# A nanobody against a DUF4878 domain

A phenylalanine on one of the target's helices marked this site, lying among other nonpolar side chains with a group of strands and loops nearby. The target was a DUF4878 domain-containing protein from an Acidobacteriota bacterium, and the binder was a nanobody. Nothing here was measured: structures and binding effects alike were computed.

Target sequence: MLVMLALLAPAGDAAGPDLQSSTATESADQTAIRKVIGDYAKAIENKDLDLFKAVKPSLSADEERRARTAFASIQSQVVKITFLSIDVKEHQAVVKVTRRDTINGSIPGAFPQTFNMSKGRTGWVIDEIGR

Starting nanobody: QVQLVESGGGLVQAGGSLTLSCVASGRISSNYILGWFRQAPGKEREFVAAIVYIDGSTNYADSVKGRFTISRDDAKNTVYLQMNSLKPEETAVYYCAAFEYLFDDDDDDENEYWGQGTQVTVSS

Backbone model:
Amino acid sequence: MLVMLALLAPAGDAAGPDLQSSTATESADQTAIRKVIGDYAKAIENKDLDLFKAVKPSLSADEERRARTAFASIQSQVVKITFLSIDVKEHQAVVKVTRRDTINGSIPGAFPQTFNMSKGRTGWVIDEIGR
Amino acid sequence: QVQLVESGGGLVQAGGSLTLSCVASGRISSNYILGWFRQAPGKEREFVAAIVYIDGSTNYADSVKGRFTISRDDAKNTVYLQMNSLKPEETAVYYCAAFEYLFDDDDDDENEYWGQGTQVTVSS
């Protein structure tokens, strides 16, 4: 495995300055996880319950009902996710973020979320959300 | 936990006005939305109006915009729904609700509270 390219801070290569970027290389799992959590945020912003169920198939009937109530009650919602850590171990991941919403143009404040995720046949999904 | 008690329902003529009140007791968090929902016989409960607790911003169902106004009095821990130009199809049980406005964790159906409802009847 060696190393490289936009991929890499490749080892052993004394190439030009562009290849000496200190930017960490992200794994394919980390990229997929970021997309799933991005889709979670989009589901809330777009009031898209189908997308929400796609990223979190374990959504209960009570959670679905509460989602519909919240979606009906809020005029606009913008969700900003700032990733703090993505810890992948085989087919499971723990992701810690700071989330900040804008609700009807106001910002009630930032709060932490922890996503417990698993990788199945069709990709990564959210199993549980905590603080 | 939060307890919600509605009042102010009754019989009113079409075109008339009515004010509903919802008194909240118990611990109310700054992340709550307070709102009004209604359920006519044989229909699902539907959203009417909401007010975000922390900043007072409001949202209304399209069918009531311009006729209904939600407001609050923090000193009395009370949310009001002023209903003007009432229509017969707005006959329903009106419920006050308090709930958190985020999918911030999986737990806690205790984040959603409903009152017992107050009947509004609009005669044609």

Numbering runs sequentially along each chain, without an antibody scheme. That phenylalanine was target F71, and with target I44, F52, A67 and A70 it formed a pocket around F103 of the binder's CDR3. Each trial made substitutions in the best design so far and was compared with it.

## The helical face and its pocket

We begin with F99W/E112D, both in CDR3. Binder F99 lay against target T69 and S73, while binder E112 touched target R66 and formed a salt bridge with R65. Predicted affinity decreased, so the starting design stayed. The tryptophan kept only S73, and the aspartate kept R66 but lost the bridge, probably because it was too short to reach.

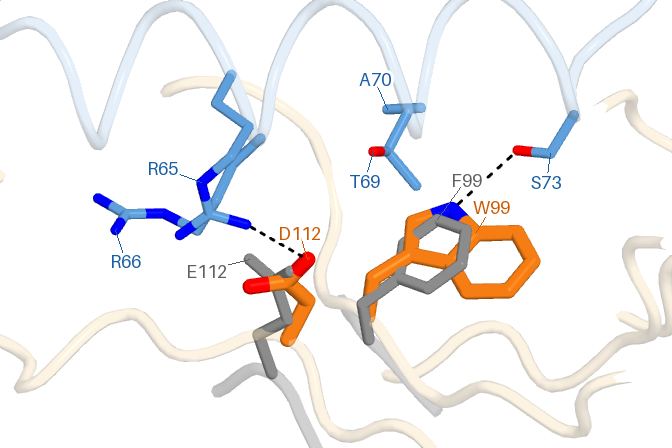
F99W/E112D near target R65, R66, T69 and S73, with old side chains gray, new ones orange and target residues blue. Here and below, any dashes link polar atoms that lie close in one sampled model; a bond that most other predictions lack is treated as absent in the text.

The second trial was N59F/F103I. In CDR2, binder N59 hydrogen-bonded to the backbone of target A72 and S73; binder F103 occupied the pocket, its backbone bonded to target Y40 and Q113. This pair was strongly disfavored by the calculation and was dropped. The model could not place the binder reliably, so there were no new contacts to read. Losing a polar anchor and reshaping a buried side chain together may have been too much.

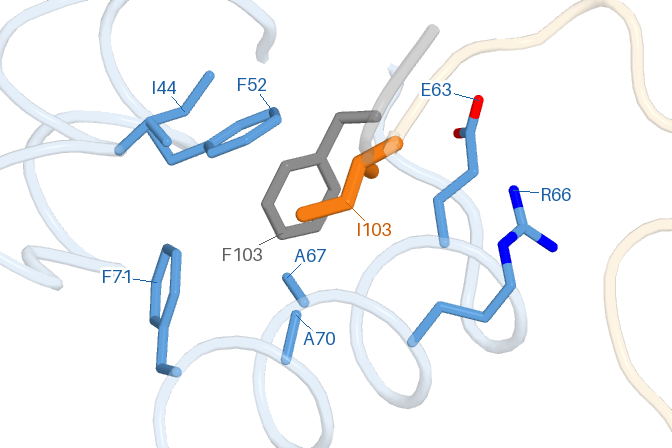
F103I beside target I44, F52, A67, A70 and F71.

## Around the pocket's rim

Next came I33W/D55G. Binder I33, in CDR1, rested on target I74, and binder D55, in CDR2, hydrogen-bonded to target S106. The change was expected to reduce affinity and was not kept. Tryptophan spread onto target S73 and I103, but glycine only grazed S106, and binder D106 lost its backbone pairing with target I129. The larger ring may have shifted the binder.

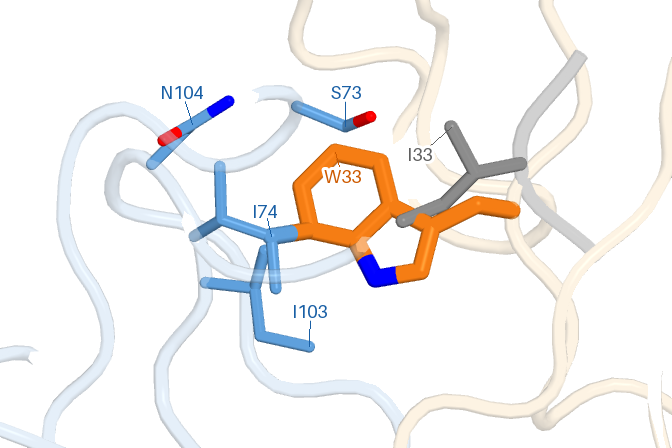
I33W with target S73, I74, I103 and N104.

S57W/D106M replaced a CDR2 serine bonded to target N104 and a CDR3 aspartate that bridged to target K56 and paired with the I129 backbone. The result was less likely to bind, by the model, and was set aside. Tryptophan lay against target Q75 and N104 without the hydrogen bond, and methionine merely brushed target R131. Trading polar links for greasy bulk plausibly suited neither spot.

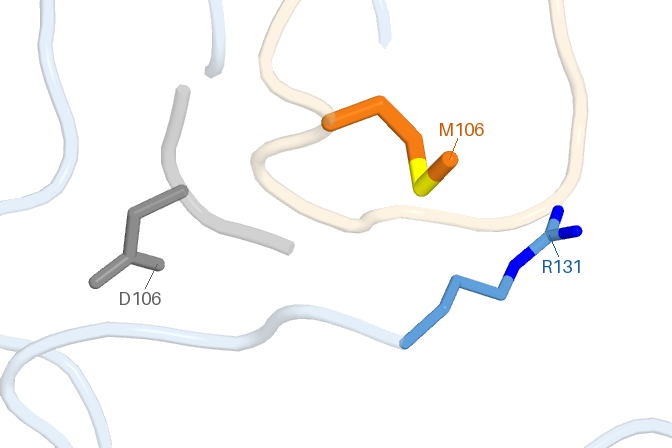
D106M near target R131, with the old binder overlaid on the new pose.

In F99T/D105N, binder F99 again started on target T69 and S73, while binder D105 only skimmed target I129, G130 and R131. Predicted affinity was about the same, and the starting design remained. Threonine kept T69, and asparagine stayed loosely near I129. Apparently neither the ring nor that charge was essential in this setting.

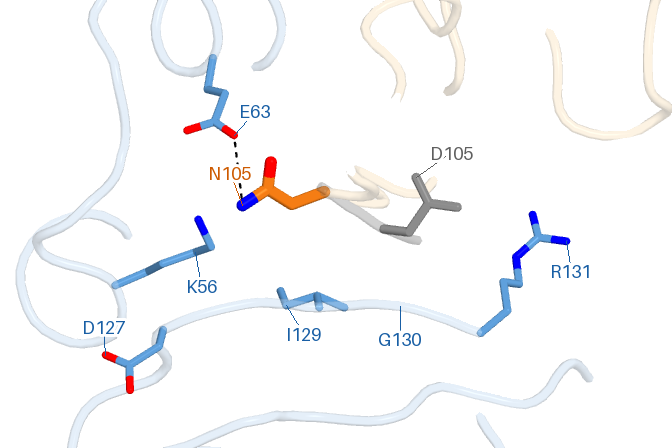
D105N near target K56, E63, I129, G130 and R131.

I54S/Y101F changed a CDR2 isoleucine with no stable partner and a CDR3 tyrosine touching target I103. The calculation had no real preference, so neither was carried forward. Yet serine reached target P108, and phenylalanine met target D101, I103, P108 and F111, with backbone bonds to Q77 and R99. Binder D106 lost its backbone pairing, which may have offset these gains.

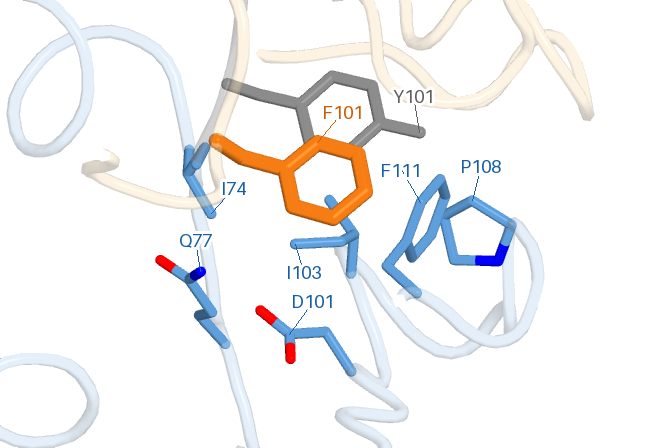
Y101F among target Q77, D101, I103, P108 and F111.

## The pocket and the charged edge

I33F/F103V altered the binder residue on target I74 and the one inside the pocket. By the model, this design was less likely to bind, and it was discarded. The new phenylalanine still met I74, but valine touched only target R66 and A67, and the backbone bonds to target Y40 and Q113 disappeared. Valine was probably too short to reach I44, F52 and F71.

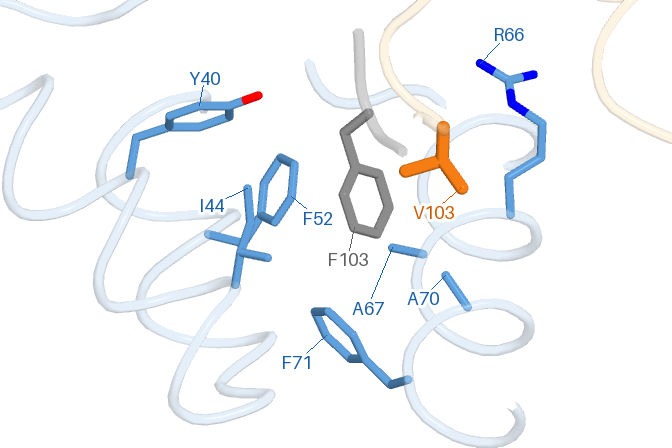
F103V with target Y40, I44, F52, R66, A67 and F71.

D104G/D106T removed binder aspartates that formed salt bridges with target R131 and K56, respectively. Predicted affinity hardly moved, and the starting design stayed. Glycine made only glancing contacts, while threonine preserved the backbone pairing with target I129. Exposed salt bridges often contribute little, and removing D106 also removed a likely repulsion from target E63.

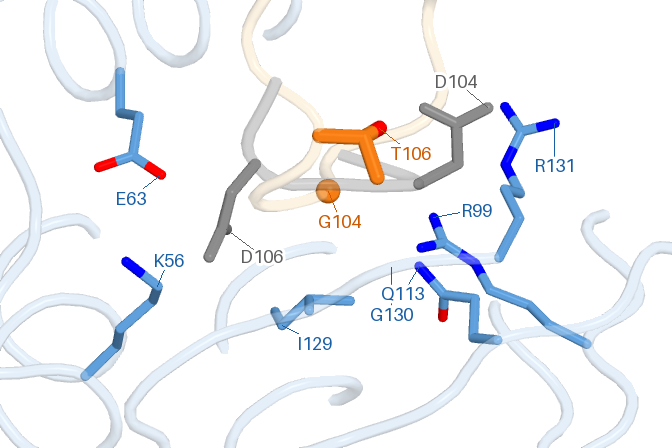
D104G/D106T near target K56, E63, I129 and R131.

Then came S57L/F103Q, replacing the binder's hydrogen-bond partner for target N104 and its pocket ring. The calculation disfavored the pair, and it was left behind. Leucine touched target Q75 and N104 without bonding. Glutamine reached target I44 and F52 and bonded to R99, but lost A67, A70 and F71. A polar amide was likely a poor match for these oily walls.

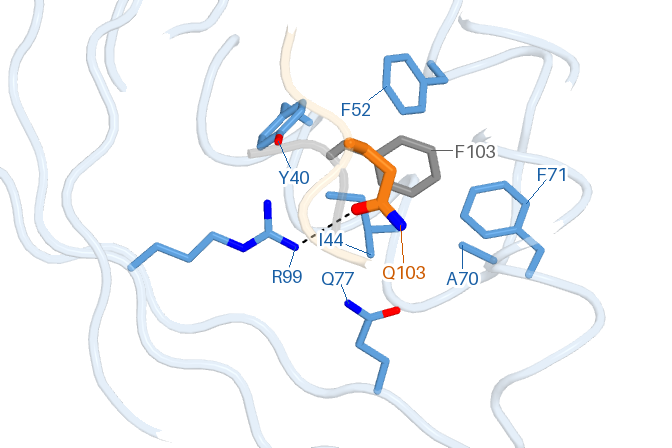
F103Q with target Y40, I44, F52, F71 and R99.

## The target's loops and strands

N31T/D55S paired a CDR1 asparagine that had no lasting contact with the CDR2 aspartate bonded to target S106. Predicted affinity increased greatly, and this became the best design so far. Threonine settled against target F111 and hydrogen-bonded to R131, while serine kept the S106 bond. Binder S30 also reached target F111, and binder V52 reached target P108. A closer fit of both loops was a plausible reason, though neither substitution was tested alone.

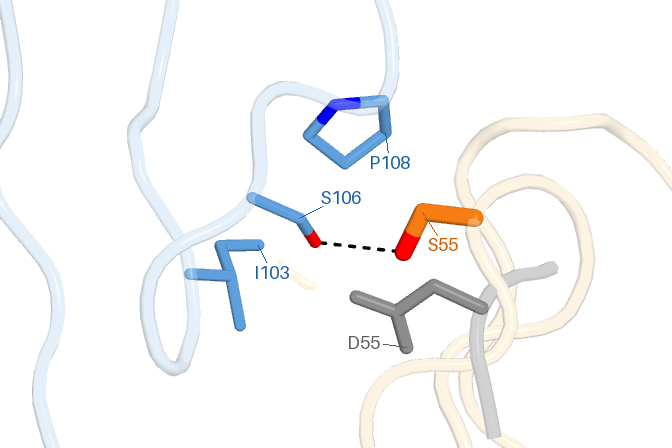
D55S beside target I103, S106 and P108.

On that new background came Y101L/F103I. Binder Y101 now lay against target D101, I103 and P108, with backbone bonds to Q77 and R99, and binder F103 still filled the pocket. The pair was expected to reduce affinity and was not adopted. Leucine touched target I74 and I103 without those bonds, and isoleucine met only target A67. Like valine, isoleucine branches next to the backbone, which may have hindered its entry.

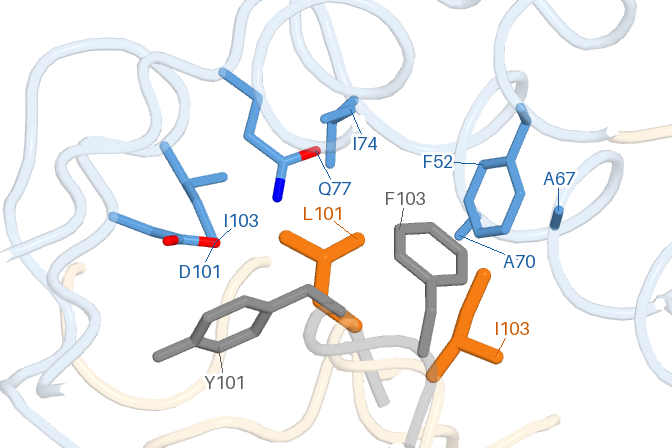
Y101L/F103I with target F52, A67, I74, Q77 and I103.

V52T/F103W changed the CDR2 valine lying on target I103 and P108, together with the binder's pocket residue. Predicted affinity fell, so the best design so far stood. Threonine scarcely reached target I103. Tryptophan touched target F52, R66 and A67 but missed I44 and F71. The indole was perhaps too large to seat, and the hydroxyl ill suited to a nonpolar patch.

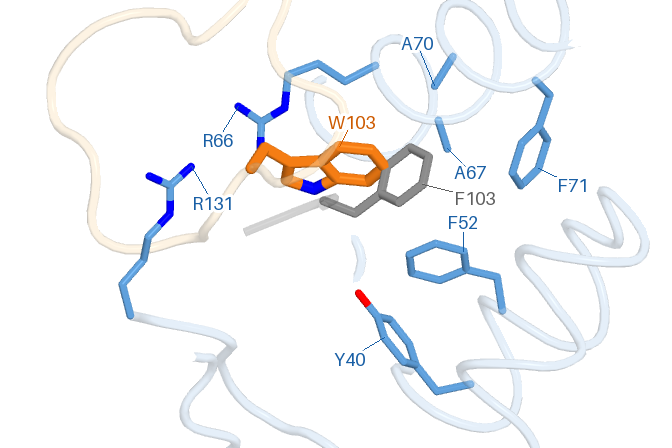
F103W with target F52, R66, A67, A70 and F71.

In V52S/F99M, the binder valine again began on target I103 and P108, and binder F99 covered target T69, A70 and S73. This variant was less likely to bind, by the model, and was dropped. Methionine kept the ring's partners, whereas serine largely withdrew, and binder T31 lost its bond to target R131. Together with the threonine variant, this suggested that position 52 preferred a nonpolar side chain.

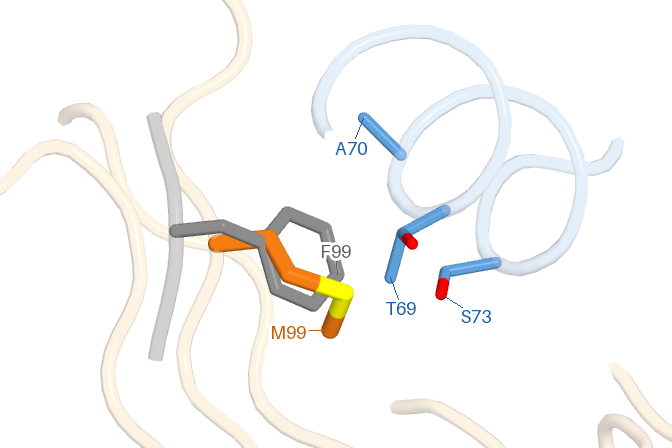
F99M against target T69, A70 and S73.

## From the proline to the pocket

Now consider I54N/L102A. Binder I54 by this point touched target P108; binder L102, in CDR3, lay against target R99 and F111, with backbone bonds to Y40, R99 and Q113. The calculation favored the pair, making it the best design so far. Asparagine stayed on P108 and added a hydrogen bond to its backbone. Alanine kept the backbone bonds and F111, which binder Y101 now also reached. The new bond may have helped, and the leucine's bulk seemed dispensable.

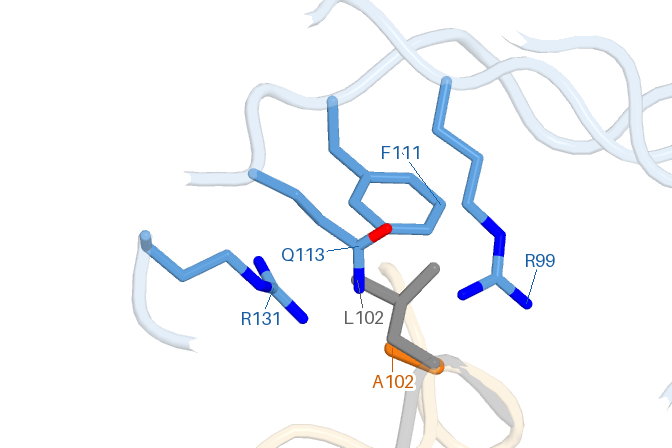
L102A near target R99, F111, Q113 and R131.

F103L/E110Q changed the binder's pocket ring and a CDR3 glutamate with no steady partner. It was expected to enhance affinity, and both substitutions were carried forward. Leucine contacted target I44, F52, A67 and F71, gave up A70, and made a backbone bond to Y40. Glutamine still had no partner. Branching farther out than valine or isoleucine probably let leucine reach deep, although the lost charge at position 110 could also have contributed.

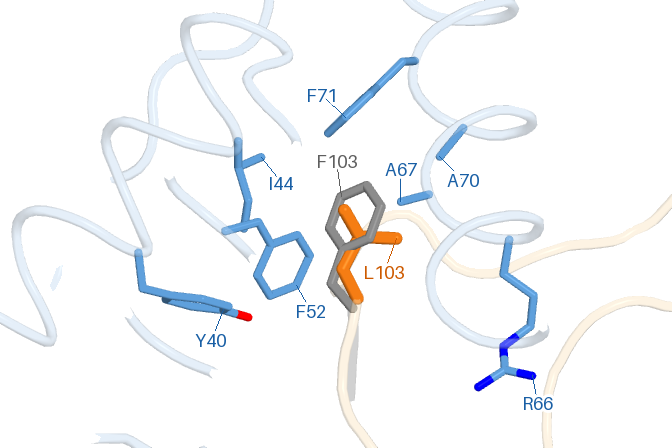
F103L among target Y40, I44, F52, A67 and F71.

S55D/L103F restored two starting residues, where binder S55 now touched target P108 and binder L103 sat in the pocket. Predicted affinity decreased, so serine and leucine stayed. Aspartate still touched P108. Phenylalanine regained target A70 but lost the backbone bond to Y40, and binder E112 lost its hold on target T69. Leucine may have seated the loop better, or a charge beside the proline may have been costly.

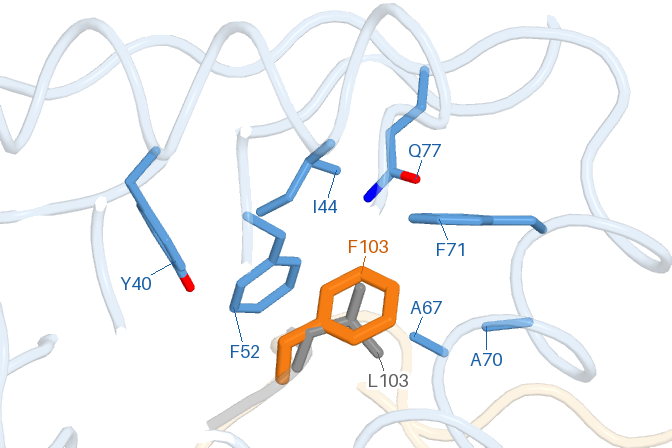
L103F among target Y40, I44, F52, A70 and F71.

## What this target wants

The best design overall carried N31T/I54N/D55S/L102A/F103L/E110Q. It was far more likely to bind than the start, by the model, and its predicted interface was confident.

Final nanobody: QVQLVESGGGLVQAGGSLTLSCVASGRISSTYILGWFRQAPGKEREFVAAIVYNSGSTNYADSVKGRFTISRDDAKNTVYLQMNSLKPEETAVYYCAAFEYALDDDDDDQNEYWGQGTQVTVSS

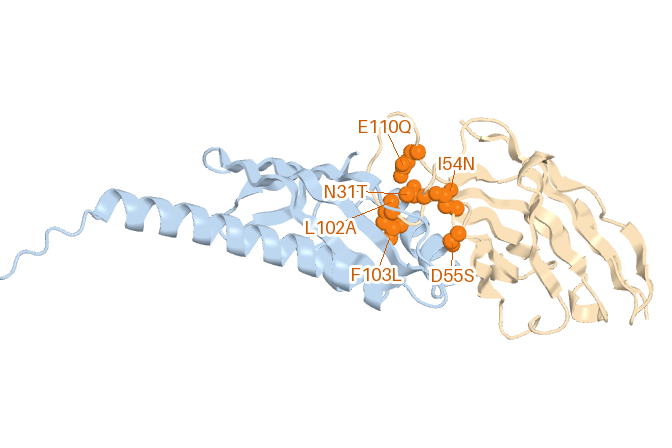
The final complex, with the target pale blue, the binder pale orange and side chains differing from the start as orange spheres.

Since substitutions came in pairs, the preferences at single positions remain inferences. The predictions favored leucine at binder position 103, reaching target I44, F52 and F71, with phenylalanine also fitting. Just before it, they favored a ring at 101 and allowed a small residue at 102, with the backbone of this stretch bonded to target Y40, Q77 and R99.

Around target I103 and P108, the predictions favored nonpolar valine at binder position 52 and small, neutral, polar residues at 54, 55 and 57. Binder T31 supplied a methyl and a hydroxyl suited to target F111 and R131. Along the helix, binder I33, F37, F47, N59 and F99 stayed in place. The acidic stretch of CDR3 looked more adaptable, with binder D105 ultimately taking over target K56 and I129.

Designs fared worse in the calculation when binder position 103 held a polar, oversized or beta-branched side chain, when 52 turned polar, or when 33 or 57 grew bulky. Those are the changes the predictions suggest avoiding.